# Fitting a nanobody to a DUF4258 protein

The surface this nanobody covers combines strands, loops and a helical stretch, with charged side chains among hydrophobic ones. It belongs to a DUF4258 domain-containing protein from Gammaproteobacteria. All structures and binding changes here are computational predictions, unconfirmed by measurement.

Target sequence: MSKSEPLTIAEFPLTAKSAKRILRDLAENHTGRVKFSKHARERLEERDITIQQVLCVLKSTSNRFHEGPYQTERGDWKMNVEGIASGESIRVPLTLKRHEDDPQIFIITVINI

Starting nanobody: EVQLVESGGGLVQPGGSLRLSCAASGFTFPIAEYGWFRQAPGQEREFVALIINPLGLEDYEDSAKGRFTISRDNAKNTVYLQMNSLKPEDTGVYFCAAEVLLEPLWLDVEYWGQGTQVTVSS

The predicted pose of the binder on its target:
């Protein structure tokens, strides 16, 4: 795994195991590819959850998929990742954009449990 | 043309229930998320509930948890808000919102309905 080459979606359907590897790579090595919706940014502030906590959940080897991955009509993949960061359990629903050369994560919201 | 049309508002006693509906039409892209927001006179519009497609995952503001339920019927492009145990504090204009994700910018674009009045008073 290299900072210069993100992992790609190479299988269909995308499995949870493969999705975990891709999320970890993007959050660890390609952090600029993690985008936050307007709603997500507002919820981070309201719920006192930091961007670093979200990234920790995406990178965690012990995270789990509460839902998904499911393919959208446009071919992107939605999933709901659950994990612990700084002692807080959070769920992070997100979209993984279908990749040719440019995979991206779009954070939809952040939910504290 | 893109339209969101809310219905189901009205006057209700404290402790009562209302069911709001929002019919979406004219969208050429799949709707990524539906939301409900409310606005009391003299206040900013506040988040109430969100449902995320296709997962069906729900998110609520704290005071709505346990009382309100967002749901959807994707075949009808309609989202609902079931409101139980209504309180005077729930009074306001309720707006339906729909969000689509525009490529390549990953910019969420919000579409809003006209609102439906909910009044909770004795």

Numbering is sequential along each chain, without an antibody numbering scheme. In the starting model, the binder's second antigen-binding loop, CDR2, reaches from target Tyr70 and Lys78 to target Arg47. CDR1 touches target Glu73, while CDR3 meets target Lys38, Arg74 and Phe106. Each candidate is made from, and compared with, the best design so far, called the working design.

## Across CDR2 and CDR3

Is I52L likely to strengthen binding? No, it probably weakens it. In CDR2, Ile52 rests against target Pro93 and Ile108, and with leucine the nanobody cannot be placed reliably. The two side chains are the same size but branch differently, so shape may matter here as well as hydrophobicity.

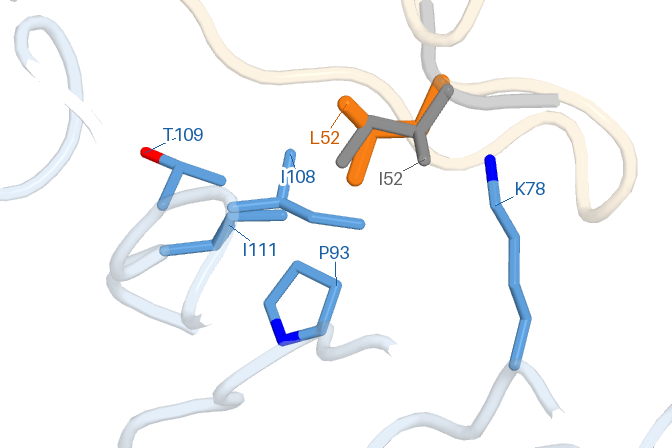
I52L near target Pro93 and Ile108, with the old side chain gray, the new one orange and target residues blue. Each close-up shows one of several predicted models, with close polar atoms joined by dashes; the description keeps to bonds found in a majority of the models.

N53D with L55Q: keep or toss? Toss; predicted binding worsens. Binder Asn53 has a backbone hydrogen bond with target Lys78, and binder Leu55 lies against target Tyr70, Lys78 and Met79. The candidate has no dependable pose. Making this part of CDR2 more polar may cost packing, but the two effects cannot be separated here.

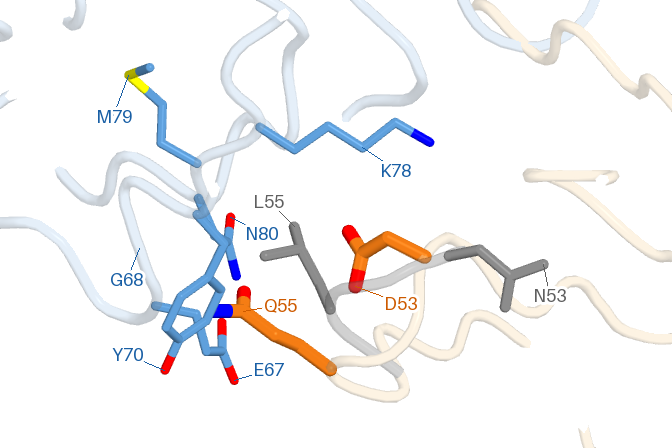
N53D and L55Q, laid onto the earlier pose, near target Tyr70, Lys78 and Met79.

Does D108F strengthen or weaken the complex? It is predicted to weaken it. Asp108 in CDR3 hydrogen-bonds to the backbone of target Lys38. A phenyl ring cannot replace that bond, which may explain the loss, although the new arrangement is uncertain.

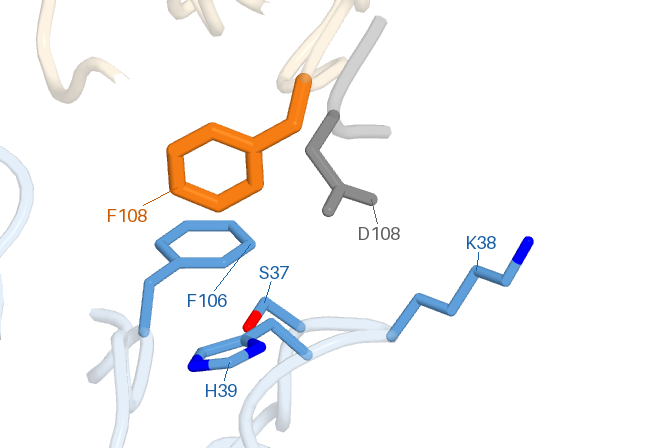
D108F beside target Ser37, Lys38 and His39.

Are D59I and E110R together likely to strengthen binding? No, they probably weaken it. Asp59 in CDR2 forms a salt bridge with target Arg47, and Glu110 in CDR3 forms one with target Lys38. No convincing pose emerges for the candidate. It removes both acids and could put a positive charge beside the lysine, so either substitution may be responsible.

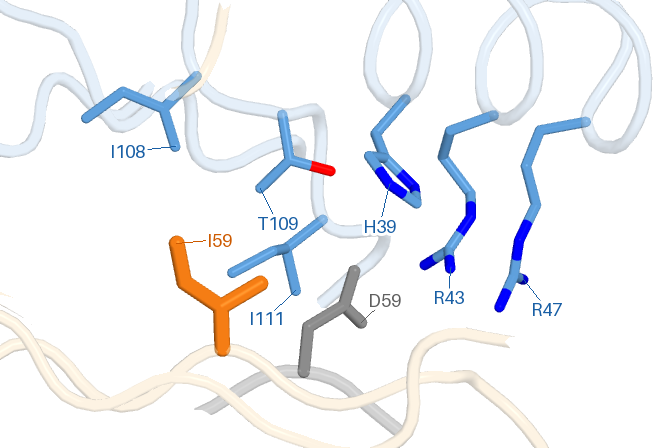
D59I near target Arg47, Thr109 and Ile111.

Is V100D one to keep or toss? Keep; predicted binding improves. Val100 in CDR3 has no consistent contact with the target, whereas aspartate forms a salt bridge with target Arg74. Binder Leu102 also comes to rest against that arginine. The gain plausibly comes from giving a positive loop residue a negative partner, and V100D enters the working design.

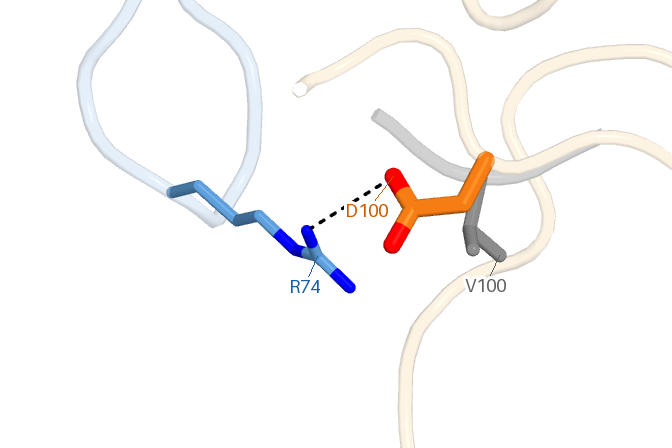
V100D beside target Arg74.

## CDR2 and its neighbouring loops

Do F29W and L57W strengthen or weaken the complex? They weaken it greatly in the prediction. Phe29 in CDR1 only grazes target Arg74, while Leu57 in CDR2 fits against target Asn80, Pro93 and Ile111. With two tryptophans, the binder's placement becomes uncertain. Crowding is possible, but cannot be pinned on either site.

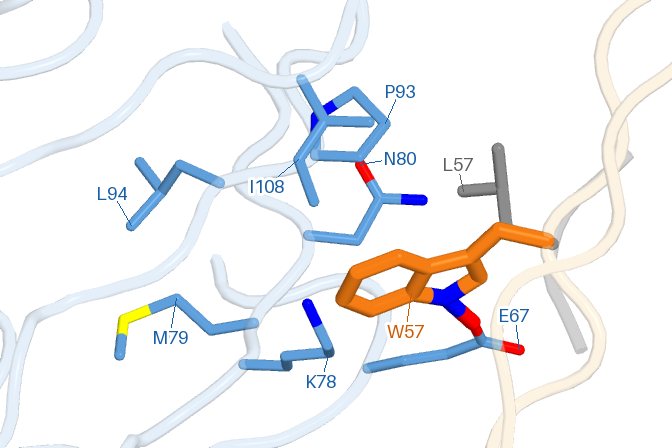
L57W near target Glu67, Asn80 and Pro93.

Is E33Y with E58L likely to strengthen binding? No, it probably weakens it severely. In the working design, Glu33 of CDR1 makes a salt bridge with target Lys78 and touches target Ile108, while Glu58 of CDR2 hardly reaches target Ile111. Losing the salt bridge is a natural suspect, but this paired change yields no reliable structure to check.

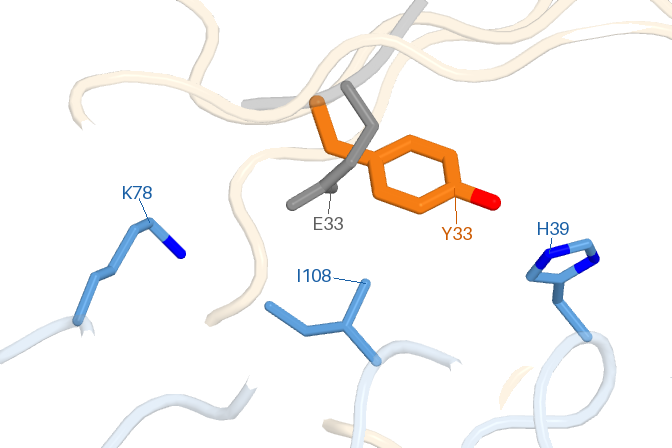
E33Y among target His39, Lys78 and Ile108.

E58F: keep or toss? Either; predicted binding is about the same, and the working design retains glutamate. Both side chains merely brush target Ile111, although binder Leu57 loses its own contact with that residue. A hydrophobic ring presumably adds little where there is so little target to cover.

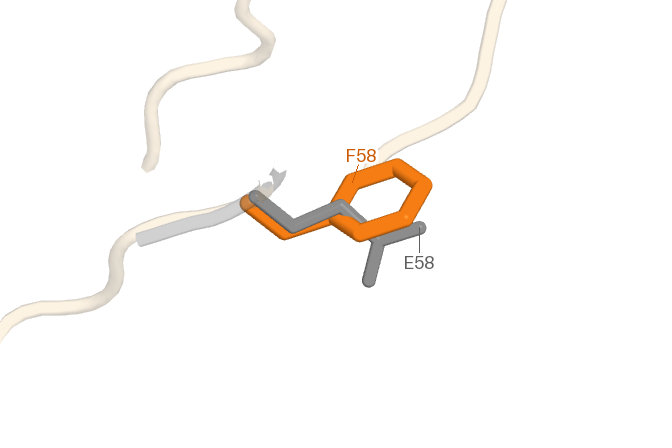
E58F, with no target residue close enough to be drawn.

Does P54K strengthen or weaken the complex? It is predicted to do neither, so proline stays. Pro54 in CDR2 skims target Lys78, whereas lysine leans on target Tyr70 in a shifted pose. Among other changes, binder Phe29 replaces Pro30 against target Glu73, binder Leu55 gains a backbone hydrogen bond with target Asn80, and binder Phe47 leaves target Arg43. The gains and losses may cancel.

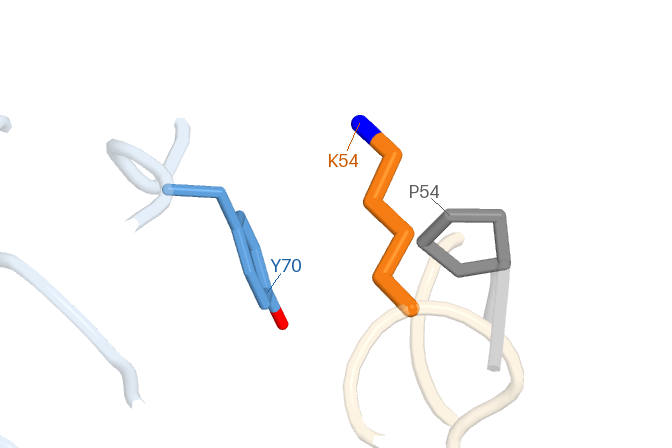
P54K beside target Tyr70, with the old binder laid onto the new pose.

Is P54W likely to strengthen binding? No, it probably weakens it a great deal. Despite proline's slight contact with target Lys78, the tryptophan candidate cannot be positioned with confidence. Since lysine is tolerated, proline itself seems dispensable. A flexible chain may find room where a broad, rigid ring cannot.

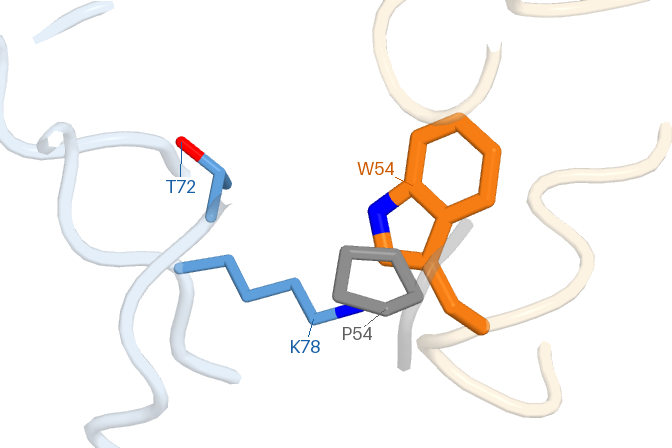
P54W near target Thr72 and Lys78.

Should I52Y with D59Y be kept or tossed? Tossed; predicted binding is far worse. Binder Ile52 sits on target Pro93 and Ile108, while binder Asp59 pairs with target Arg47 and hydrogen-bonds to target Thr109. The new contacts are unresolved. Added bulk, lost charge or both could account for the result.

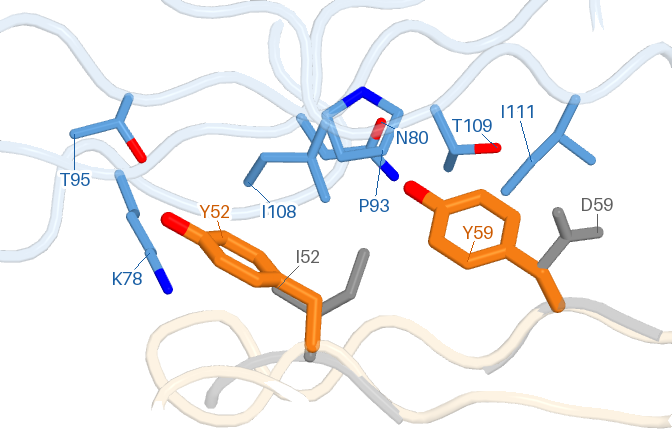
I52Y and D59Y, laid onto the earlier pose, near target Pro93, Ile108 and Thr109.

Do I52F and L107V strengthen or weaken the complex? They are expected to weaken it sharply. The first enlarges the side chain facing target Pro93 and Ile108, and the second shortens a CDR3 residue lying against target Lys38. No trustworthy pose results. A snug site at binder position 52 would fit all three replacements, though only leucine is tested alone.

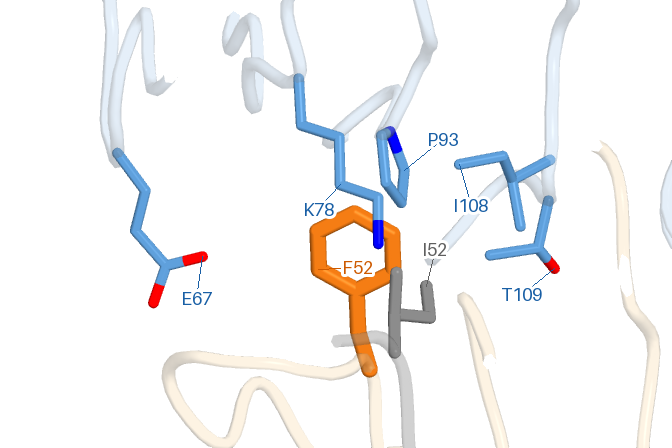
I52F near target Lys78, Pro93 and Ile108.

Is L57T likely to strengthen binding? Yes, likely. Binder Leu57 contacts target Asn80, Pro93 and Ile111. Threonine stays against Asn80 and adds a hydrogen bond to it. A small side chain with a hydroxyl seems to suit this partly polar spot, which also agrees with the poor result of the pair containing L57W. L57T joins V100D in the working design.

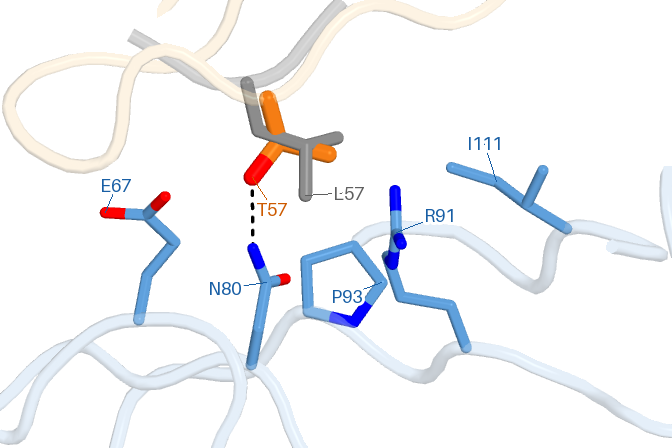
L57T near target Glu67, Asn80 and Pro93.

L55Q on its own: keep or toss? Toss; modelled binding worsens. Binder Leu55 now covers target Glu67, Tyr70, Lys78 and Met79. Glutamine retains only Tyr70 of these and hydrogen-bonds to target Asn80, while binder Pro54 loses contact with target Lys78. The new bond apparently does not repay the lost packing.

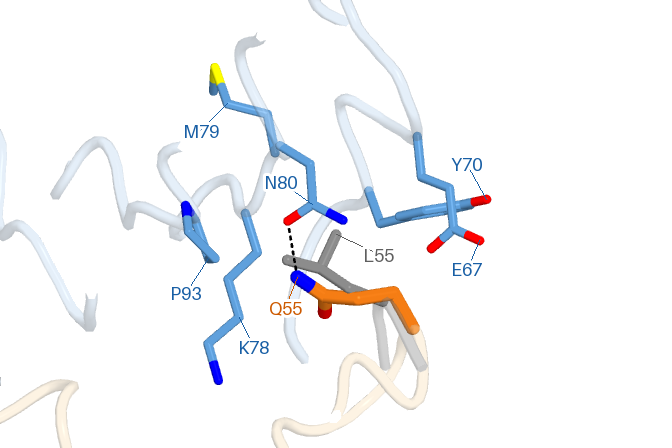
L55Q near target Tyr70, Lys78 and Asn80.

## Within CDR3

Do L101D and P104G strengthen or weaken the complex? They strengthen it in the prediction, and both enter the working design. Binder Leu101 only grazes target Arg74, but aspartate makes a salt bridge with target Lys78 and a backbone hydrogen bond with target Lys97. Binder Pro104 has no stable contact, and glycine just brushes target Phe106. The charge pair may help, and glycine may let the loop adjust, but neither can be credited alone.

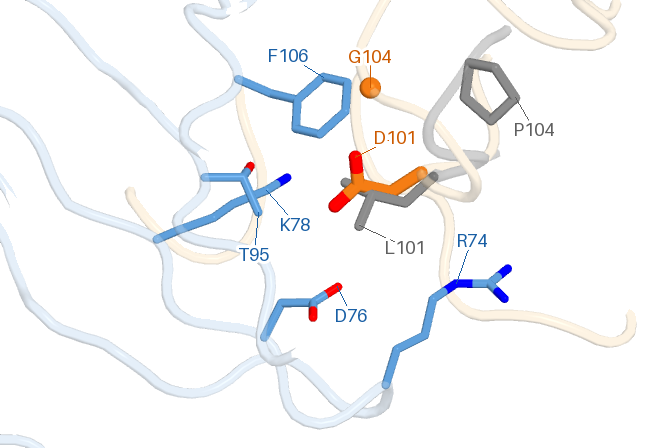
L101D and P104G near target Arg74, Lys78 and Phe106.

## From the target's helix to its Glu73 loop

Is D59G likely to strengthen binding? No, it probably weakens it drastically. Glycine has no side chain to replace aspartate's salt bridge with target Arg47, its hydrogen bond to target Thr109 or its packing against Thr109 and Ile111. The pose becomes uncertain. This single substitution suggests that Asp59 is an anchor, though extra backbone flexibility could also contribute.

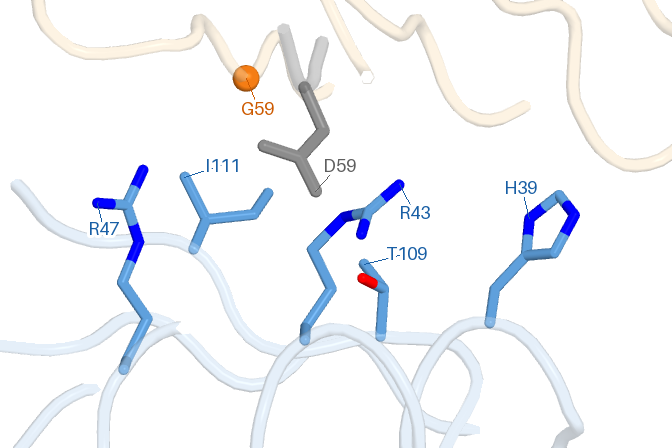
D59G near target Arg47, Thr109 and Ile111.

Keep or toss L55R? Toss; computed binding falls steeply. Arginine preserves leucine's contacts with target Glu67 and Tyr70 but loses those with Lys78 and Met79. As with glutamine, a polar replacement covers less of the patch, and a positive charge near target Lys78 may add to the cost.

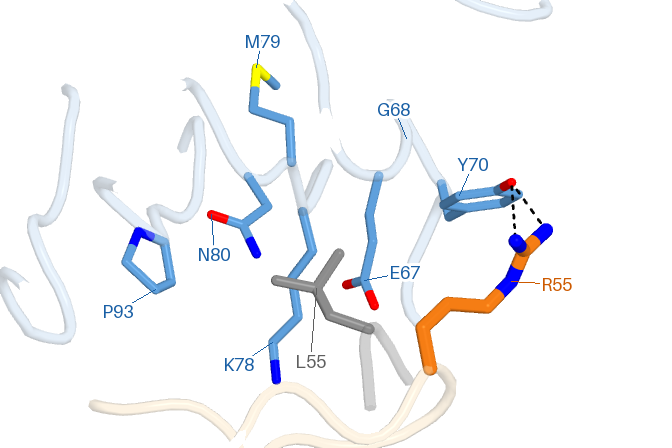
L55R among target Glu67, Tyr70, Lys78 and Met79.

Do A32Y and D59M strengthen or weaken the complex? They are predicted to weaken it greatly. Ala32 in CDR1 lightly touches target Lys78, and tyrosine finds no lasting contact. Binder Met59 rests against target His39 and Thr109 without aspartate's salt bridge or hydrogen bond. Target Arg47 pairs with binder Asp62 instead, but loses a backbone hydrogen bond with binder Tyr60 and lies near the like-charged binder Lys65. This fits a need for Asp59, although A32Y may share the blame.

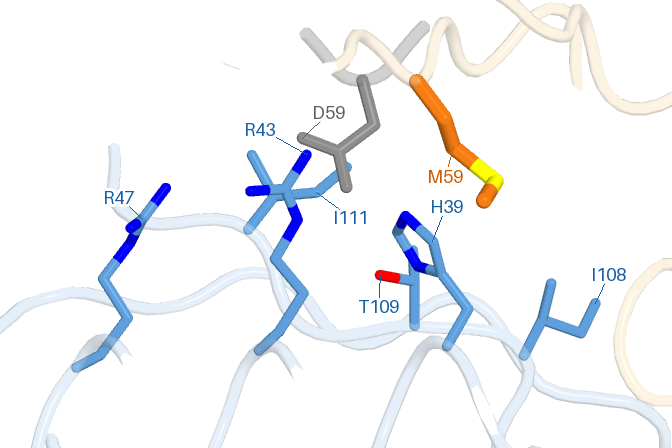
D59M near target His39, Arg47 and Thr109.

Is P30K likely to strengthen binding? No, it is probably neutral, and proline stays. Pro30 in CDR1 lies against target Glu73, which lysine scarcely touches despite its opposite charge. Elsewhere, binder Asp59 gains a hydrogen bond to target His39, while binder Thr57 loses one to target Glu67. Nearby opposite charges do not guarantee a salt bridge.

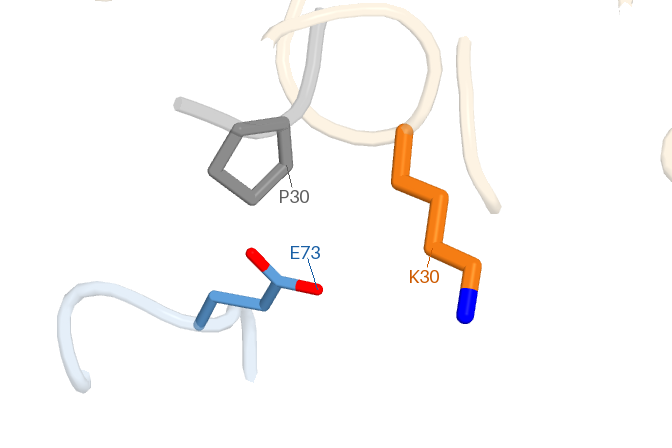
P30K beside target Glu73.

## The whole interface

The best design carries L57T, V100D, L101D and P104G. Its predicted binding is far better than that of the starting nanobody, with moderate confidence in the modelled interface.

Final nanobody: EVQLVESGGGLVQPGGSLRLSCAASGFTFPIAEYGWFRQAPGQEREFVALIINPLGTEDYEDSAKGRFTISRDNAKNTVYLQMNSLKPEDTGVYFCAAEDDLEGLWLDVEYWGQGTQVTVSS

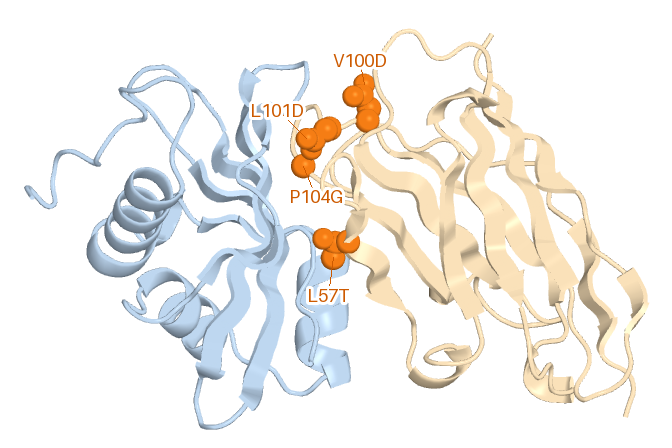
The final complex, with the target pale blue, the binder pale orange and side chains that differ from the start as orange spheres.

The predictions favor acidic side chains placed against this target's positive ones. Binder Asp59 meets target Arg47, binder Asp100 meets target Arg74, and binder Glu33 and Asp101 share target Lys78. Single substitutions support Asp59 and Asp100. The evidence for Glu33 comes from a paired change, and Asp101 is favored together with Gly104.

In CDR2, they favor isoleucine at binder position 52 against target Pro93 and Ile108, leucine at 55 across the target's Tyr70 patch, and a small hydrogen-bonding threonine at 57 beside target Asn80. Binder positions 30 and 54 tolerate lysine, and 58 tolerates phenylalanine, without predicted gain.

The changes to avoid in the binder are removing the acid at 59, putting glutamine or arginine at 55, and reshaping 52. New aromatic bulk also calls for caution: apart from E58F at the fringe, every candidate that introduces an aromatic side chain is predicted to bind less well.